Shaping an antibody against a P-II family nitrogen regulator

Target, a P-II family nitrogen regulator from Actinomycetota: MMKIEAVVVRDRVETVMEAVEAATGHVGVTVIEAVGHGREKGITHEYRGRVFESRFLPKALMTFVVRDELADAVIEAIADAARTGHENGDGICWMTPVSGVTHNRTGAPLEEKEPA

Starting antibody Fv: VH: QVQLTESGPGLVAPSQSLSITCTVSGFPHTHLGDHWVRQPPGKGLEWLVVIWSNGRTGYNSALKSRLSISKDNSKSQVFLKMNSLQTDDTAMYYCARGQSMAYWGQGTTLTVSS VL: DIELTQSPATLSVTPGDSVSLSCRASQSVKSLLHWYQQKSHESPRLLIKYADALESGIPSRFSGSGSGTDFTLSINSVETEDFGMYFCQQNYQEPLTFGGGTKLEIK

Modelled complex:
């Protein structure tokens, strides 16, 4: 199985989740709200004639665990759905091989059919 | 520059097979699906088939028995084969790339006629 | 298969008018609905992806809305280059399907 992680703009989380659901059927996602500093220009504010810039922008870290044959479709779904066309960074995604993925309720491997 | 280019036979007799090639260049991404879509003259778009970078495929259910898709990553080419052609298979055939199909070729015309 | 029904089939307008094009899905496609423009003798061009996300390089007079089964493409102040065919397309479920199209023509 593959663990796929993605840092996306916070406002894109639901769209990305729906795109991945279409690519995999029903799959769980864990979302951690975060702030990030990328290569993009930060948010600029003006107060009493002074300009200052926020160094961190709202992001989310999304985590998916999928079967290997679905990984490429999932990566594309994330990248395509996360892309906004704006100047702010659209994030990154990556994959890591994982083993021993276990259903917490049953103790059974997720890669096998559940006992009846 | 990102480019997709279709090439095919142009004119084919009924009952024969179609083979079309999509040549893809200029892509920085490696995890993209490739689609074939056709458009009969004066009509709408009909999705035919997809192949993902890992080789997984999906087919239009009405045409599945007549279609096959394959690719050669070393040549950046995607191949469509369609068997048992009839006159109503006459259409413009496009290749397109991406889950949202952001990239399209110029298309190649297929005419099925005796 | 998921059917997409576009309405109206033809829309005749004067440049400067604002218009809305409808796409209705036979079952929920969530937000996985995309809009394309096709001008005479050209390939389709992606305008809006995932219901409401404007594709890079597309003029801001185009916008999309909706989720589930009902979707709208809006063009604010139609320009002469906007005349042509408009298609919706879903990628929520295979087989992928297109709507039948709406023709936007000059009045």
């Amino acid at each position: 199985m593959m663990k796929i992680e993605a840092v996306v703009v916070r406002d894109r989380v639901e769209t990305v989740m729906e795109a991945v659901e279409a690519a995999t059927g029903h799959v769980g996602v864990t979302v951690i709200e975060a702030v990030g500093h990328g290569r993009e220009k930060g948010i600029t504010h003006e107060y009493r004639g002074r300009v200052f810039e926020s160094r961190f922008l709202p992001k989310a870290l999304m985590t998916f665990v999928v079967r290997d044959e679905l990984a490429d479709a999932v990566i594309e779904a994330i990248a395509d759905a996360a892309r906004t066309g704006h100047e702010n960074g659209d994030g990154i995604c990556w994959m890591t091989p994982v083993s021993g993925v276990t259903h917490n309720r049953t103790g059974a491997p997720l890669e096998e059919k559940e006992p009846a | 520059q990102v480019q997709l280019t279709e090439s095919g036979p142009g004119l084919v007799a009924p009952s024969q097979s179609l083979s079309i090639t999509c040549t893809v260049s200029g892509f920085p991404h490696t995890h993209l699906g490739d689609h074939w879509v056709r458009q009969p003259p004066g009509k709408g778009l009909e999705w035919l088939v997809v192949i993902w970078s890992n080789g997984r495929t999906g087919y239009n259910s009405a045409l599945k028995s007549r279609l096959s898709i394959s690719k050669d990553n070393s040549k950046s080419q995607v191949f469509l084969k369609m068997n048992s052609l009839q006159t109503d298979d006459t259409a413009m055939y496009y290749c397109a790339r991406g889950q949202s199909m952001a990239y399209w070729g110029q298309g190649t015309t297929l005419t099925v006629s005796s | 298969d998921i059917e997409l029904t576009q309405s109206p089939a033809t829309l005749s307008v004067t440049p400067g008018d604002s218009v809305s094009l409808s796409c209705r899905a036979s079952q929920s496609v969530k937000s996985l609905l995309h809009w394309y423009q096709q001008k005479s003798h050209e390939s389709p061009r992606l305008l809006i992806k995932y219901a409401d996300a404007l594709e890079s390089g597309i003029p801001s007079r185009f916008s999309g809305s909706g989720s589930g089964t009902d979707f709208t493409l809006s063009i604010n102040s139609v320009e002469t280059e906007d005349f042509g065919m408009y298609f919706c397309q879903q990628n929520y479920q295979e087989p992928l399907t297109f709507g039948g199209g709406t023709k936007l023509e000059i009045k």

The site is largely helical, with acidic E18, E21, D72, E76 and D80 set among small alanines. Antibody residues carry HC (heavy chain) or LC (light chain), and unprefixed residues are the target's. Numbering runs sequentially along each chain.

At the start, the HC loops hydrogen-bond to D72, E76 and D80. LC CDR1 meets E18, A19 and E21, while LC K49 and LC Y50 converge on D80. All structures and binding changes here are computed predictions, not observations. Each candidate makes swaps in the incumbent, the best design so far.

Rank LC S31D against the incumbent: which binds the target more strongly?

Prediction: The incumbent does. Serine hydrogen-bonds to E18 through both backbone and side chain, whereas aspartate bonds to T15 instead, probably repelled by E18. Contacts elsewhere shift too, and LC L32 comes away from A19.

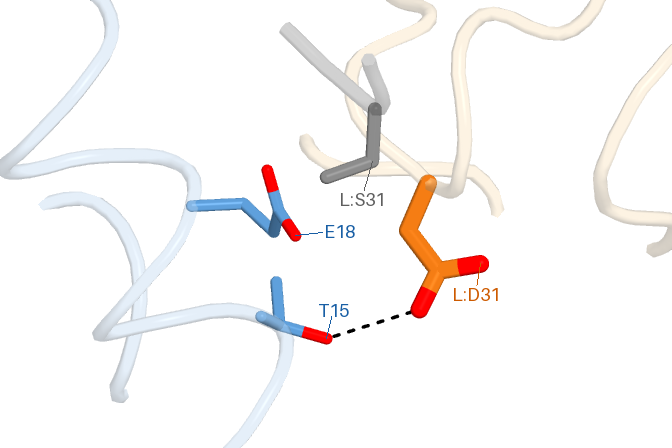
LC S31D beside T15 and E18, with the old side chain gray, the new one orange and target residues blue. Here and below, any dashes link polar atoms that lie close in one sampled model; some don't hold up in repeat predictions, and the text doesn't count them.

Following LC Y50K, how does binding compare with the incumbent's?

Prediction: It is far worse. This CDR2 tyrosine rests against T15, D80 and A81 and hydrogen-bonds to D80. With lysine, no reliable complex emerges, suggesting that a complementary charge cannot replace the ring's broad surface.

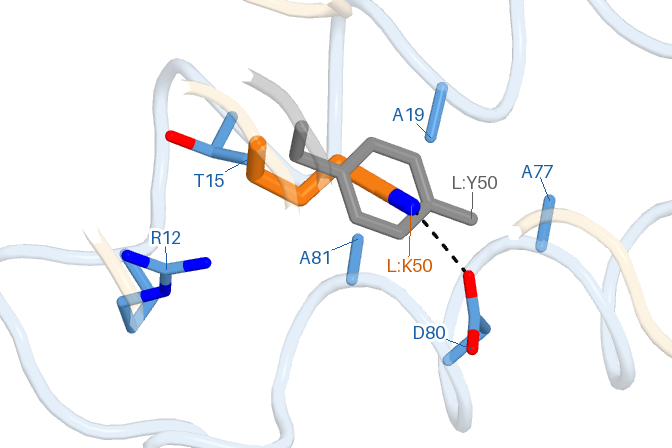
LC Y50K with target residues including T15, D80 and A81.

Would HC L32F/HC S53V/LC L32F make a stronger or a weaker candidate?

Prediction: Much weaker, it seems. In the incumbent, HC L32 lies against E76, HC S53 bonds to D72, and LC L32 covers E18 and A19. The candidate's placement is uncertain. Bulky rings may crowd the helices, and valine lacks serine's hydroxyl, but these effects cannot be separated.

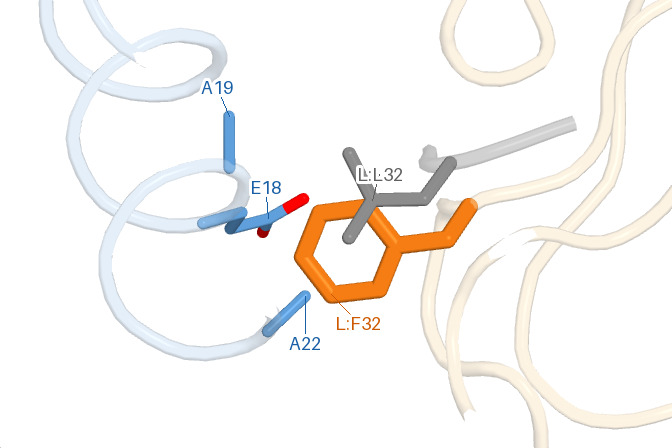
LC L32F beside E18, A19 and A22.

Should I expect HC S53G/LC K30F/LC S31R to leave binding intact, or change it?

Prediction: Change it, for the worse. The swaps remove side chains that hydrogen-bond to D72 and E18, along with the lysine that forms a salt bridge to E21. Losing these polar partners is a plausible cause, though the new contacts cannot be established.

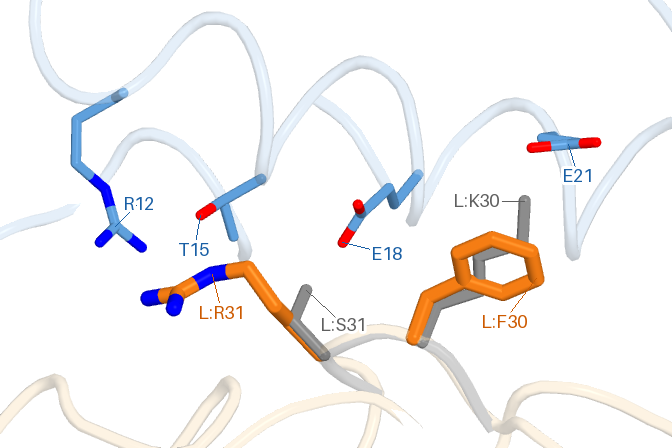
LC K30F/LC S31R laid onto the incumbent's pose, near R12, T15, E18 and E21.

Rank LC Y50T against the incumbent: which binds more strongly?

Prediction: The incumbent, by a wide margin. The candidate finds no convincing fit. Threonine keeps a hydroxyl but is probably too short to span T15, D80 and A81. Like the lysine result, this points to the value of tyrosine's shape.

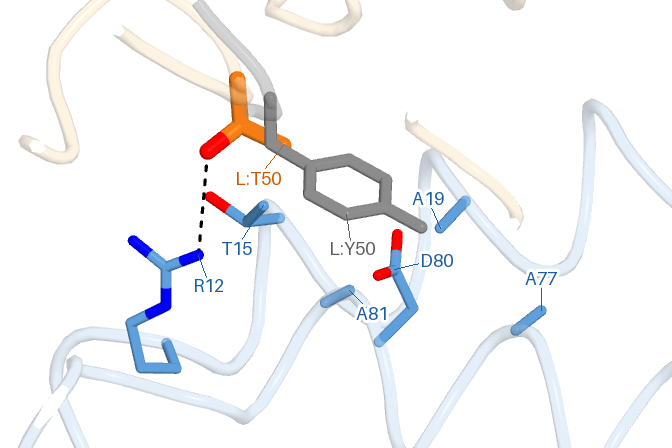
LC Y50T with target residues including T15, D80 and A81.

Following HC L32W/LC L32T/LC N91R, how does the antibody compare with the incumbent?

Prediction: It binds worse. The leucine against E76 grows, the leucine against E18 and A19 shrinks, and a CDR3 asparagine grazing A22 becomes long and charged. Without a dependable structure, the loss cannot be traced to any one swap.

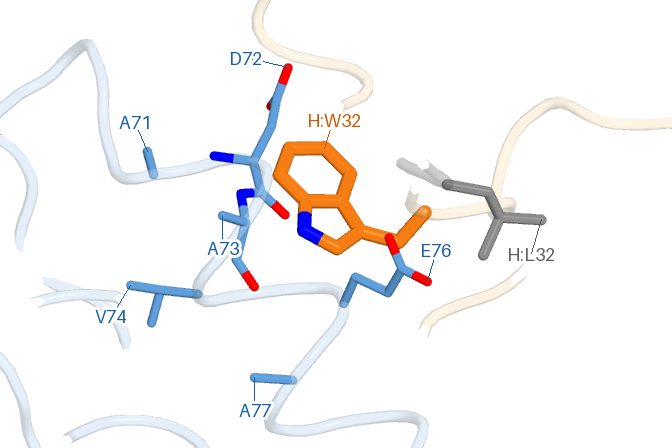
HC L32W laid onto the incumbent's pose, near D72, A73, E76 and A77.

Would HC H31Y/LC K30H be a stronger or a weaker candidate?

Prediction: Neither; it seems equivalent. HC H31 bonds to D72 and leans on I75, while tyrosine only brushes that helix. LC H30 stays against E18 but lacks the E21 salt bridge. Those bonds may be dispensable, or the swaps may offset each other. The incumbent stays.

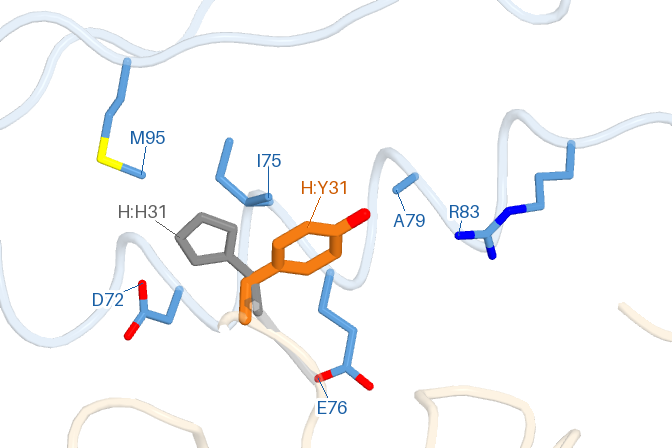
HC H31Y with target residues including D72, I75, E76 and M95.

Should I expect HC Q99K to leave binding intact, or change it?

Prediction: Leave it intact. This CDR3 residue gives up hydrogen bonds to E76 and the A77 backbone, and lies along A77 and D80. Lysine's long hydrocarbon stem may make up the difference. The swap is not kept.

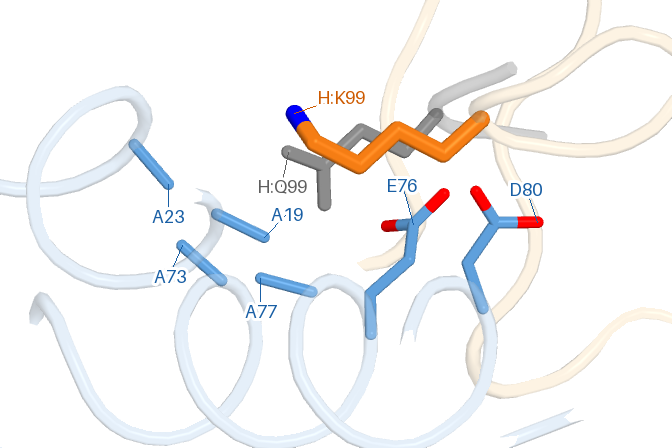
HC Q99K with target residues including E76, A77 and D80.

Rank HC H31Y/HC Q99L/LC Y92R against the incumbent: which binds more strongly?

Prediction: The candidate appears stronger, and becomes the incumbent. HC L99 trades glutamine's hydrogen bonds for nonpolar contact with A23 and A77, and the HC L32 backbone gains a bond to E76. HC Y31 only skims E76, and LC R92, like the tyrosine before it, hardly reaches A22. Leucine meeting alanine methyl groups is an attractive explanation, but no candidate isolates it.

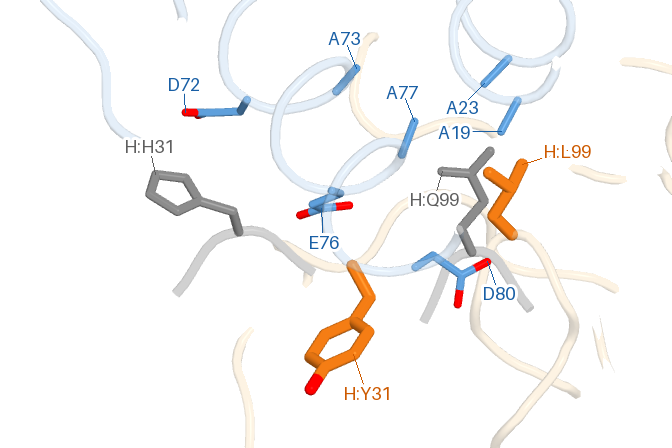
HC Q99L/HC H31Y with target residues including A23, D72, E76 and A77.

Following HC H29E/LC K49R, how does the antibody compare with the incumbent?

Prediction: It binds better, and both swaps carry forward. At framework position LC 49, arginine keeps the bond to the D80 backbone, loses the D80 salt bridge and settles against R83 despite their like charges, as flat arginine groups can. HC 29 makes no lasting target contact before or after. Elsewhere, HC contacts with E69, D72 and I75 appear, while bonds to E76 and A23 go. Either swap could be responsible.

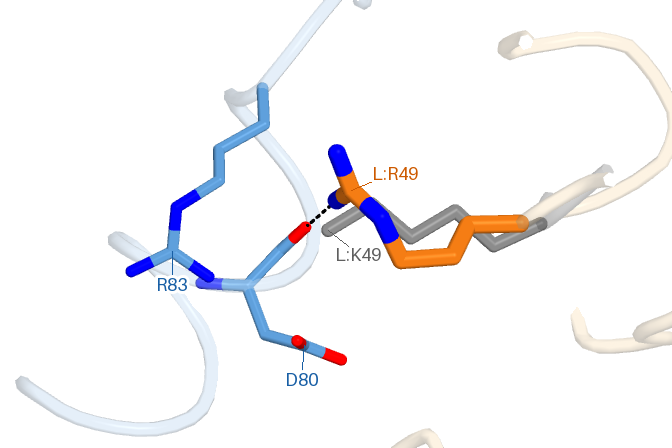
LC K49R beside D80 and R83.

Would HC Y31L/LC K30G/LC L54F be a stronger or a weaker candidate?

Prediction: Weaker, it seems. HC L31 loses the ring's contact with D72 and I75, LC G30 cannot bridge to E21, and HC hydrogen bonds to E69, D72 and E76 disappear. LC F54 gains a backbone bond to T84 and contact with G85, apparently too little to compensate.

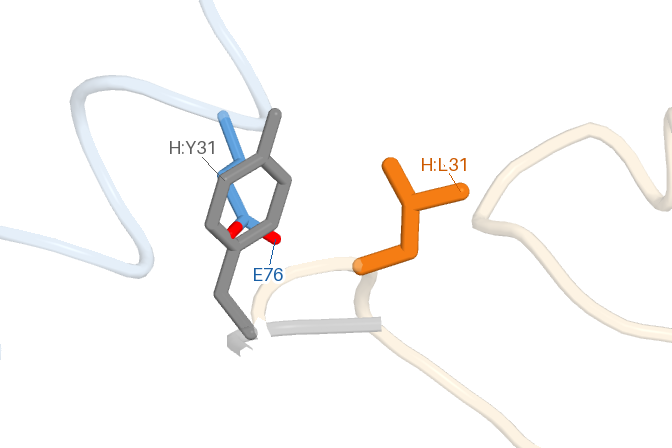
HC Y31L near E76, with the incumbent laid onto the new pose.

Should I expect HC R56N/HC S100D to leave binding intact, or change it?

Prediction: Change it, greatly for the worse. HC R56 only grazes A23, whereas HC S100 holds D80 through both backbone and hydroxyl. Placing aspartate against that acid is the likelier culprit, although the swaps come together and yield no trustworthy structure.

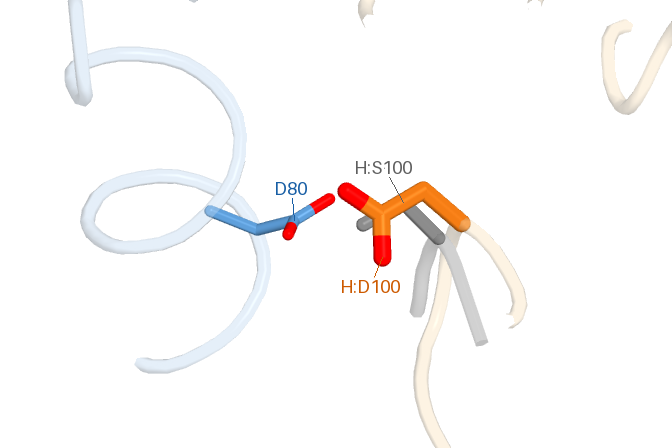
HC S100D beside D80.

Rank HC G33S against the incumbent: which binds more strongly?

Prediction: The candidate appears stronger, and takes over as incumbent. Glycine in this CDR1 position bonds to E76 through its backbone alone. Serine keeps that bond and adds one from its hydroxyl, which seems to outweigh the lost contact between HC L32 and E76. A small hydrogen-bond donor can reach a nearby carboxylate with little crowding.

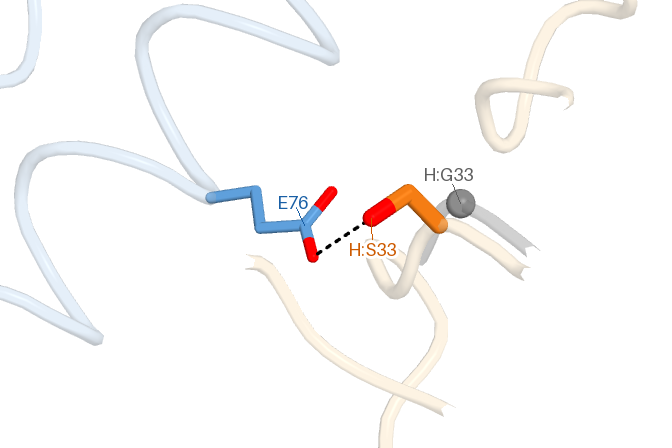
HC G33S beside E76.

Following LC L54W, how does the antibody compare with the incumbent?

Prediction: It binds comparably, so leucine stays. Both side chains merely brush the target loop at T84 and G85. Extra bulk at this edge apparently finds little to hold.

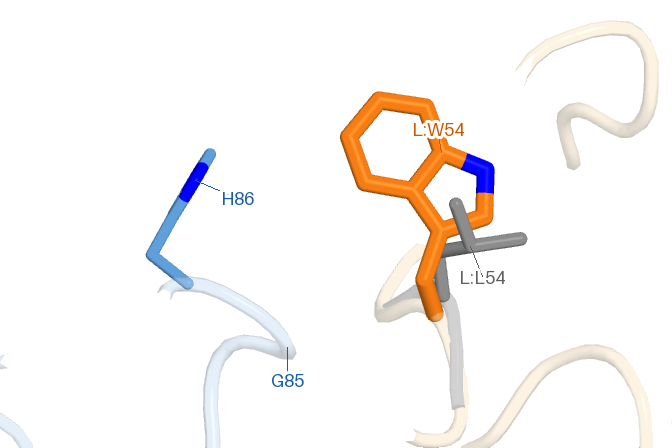
LC L54W beside G85 and H86.

Would LC S31N/LC R49H/LC Y50R be a stronger or a weaker candidate?

Prediction: Weaker, it seems. LC N31 loses the hydrogen bonds to E18, and LC H49 lets go of D80 and R83. LC R50 forms a salt bridge with D80 but sits near positively charged R12, which loses its own bridge to LC D52. The new charge pair probably cannot repay these combined losses.

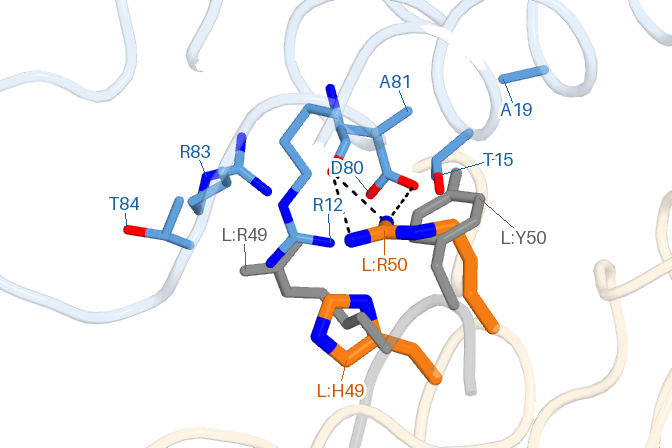
LC Y50R/LC R49H with target residues including R12, D80, A81 and R83.

Should I expect HC S100N/LC L32W/LC R92K to leave binding intact, or change it?

Prediction: Change it, much for the worse. The serine on D80 and the leucine on E18 and A19 both grow, while the peripheral LC 92 keeps its charge. Crowding at either close contact is plausible, but how this candidate would sit is unresolved.

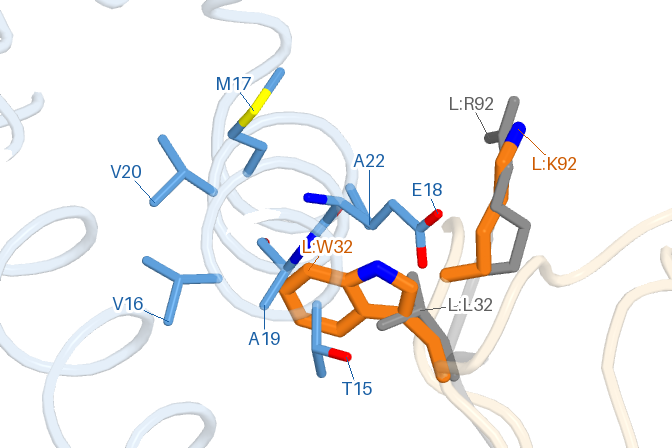
LC L32W/LC R92K laid onto the incumbent's pose, near E18, A19 and A22.

Rank HC Y31F/LC L32R against the incumbent: which binds more strongly?

Prediction: The incumbent, by far. HC F31 preserves the ring's contacts with D72, I75 and M95, while LC R32 shifts from E18 and A19 to A19 and A22. Suspicion falls on arginine, whose charge has no partner among alanines, though it is not tested alone.

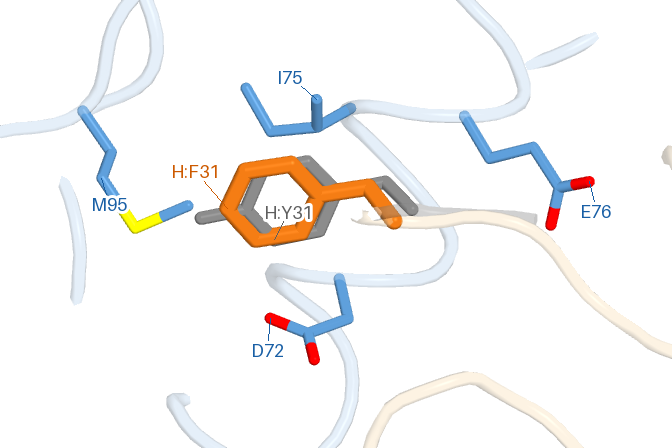
HC Y31F beside D72, I75, E76 and M95.

Following LC R92V, how does the antibody compare with the incumbent?

Prediction: It binds comparably, and arginine stays. Either residue makes only glancing contact with A22. This suggests that arginine's charge contributes little to the earlier gain from HC H31Y/HC Q99L/LC Y92R.

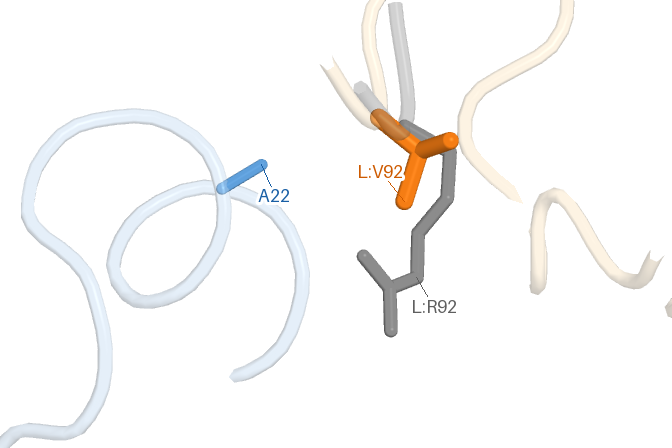
LC R92V beside A22.

The best design overall carries HC H29E/HC H31Y/HC G33S/HC Q99L/LC K49R/LC Y92R and is predicted to bind far better than the starting antibody.

Final Fv: VH: QVQLTESGPGLVAPSQSLSITCTVSGFPETYLSDHWVRQPPGKGLEWLVVIWSNGRTGYNSALKSRLSISKDNSKSQVFLKMNSLQTDDTAMYYCARGLSMAYWGQGTTLTVSS VL: DIELTQSPATLSVTPGDSVSLSCRASQSVKSLLHWYQQKSHESPRLLIRYADALESGIPSRFSGSGSGTDFTLSINSVETEDFGMYFCQQNRQEPLTFGGGTKLEIK

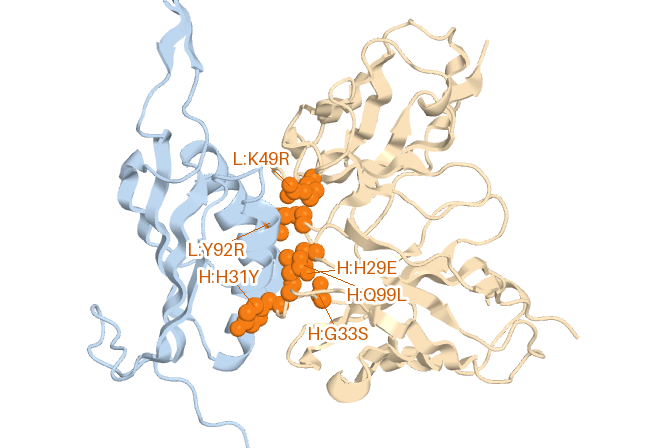
The whole final complex, with the target pale blue, the antibody pale orange and side chains that differ from the start as orange spheres.

The predictions favor small hydrogen-bond donors facing this target's acids: HC S33 at E76, HC S53 at D72, HC S100 at D80 and LC S31 at E18. Single swaps support HC S33 and LC S31 directly, while the others rest on combined changes.

They also favor well-fitted packing on the helices. The clearest case is LC Y50 over T15, D80 and A81. The best design also has leucines at LC 32 and HC 99 against alanine-rich surface, a ring at HC 31 against I75 and M95, and the untested HC W52 against A23 and A73. Arginine at LC 49 is favored in company with HC E29, while LC 54 and LC 92 appear tolerant.

The changes to avoid, by these predictions, are placing an acid against E18 or D80, replacing LC Y50 and, less certainly, altering the size or polarity of LC L32. Although the site is acidic, added positive charge is no dependable route to stronger predicted binding, and fit and well-placed hydrogen bonds appear to matter more.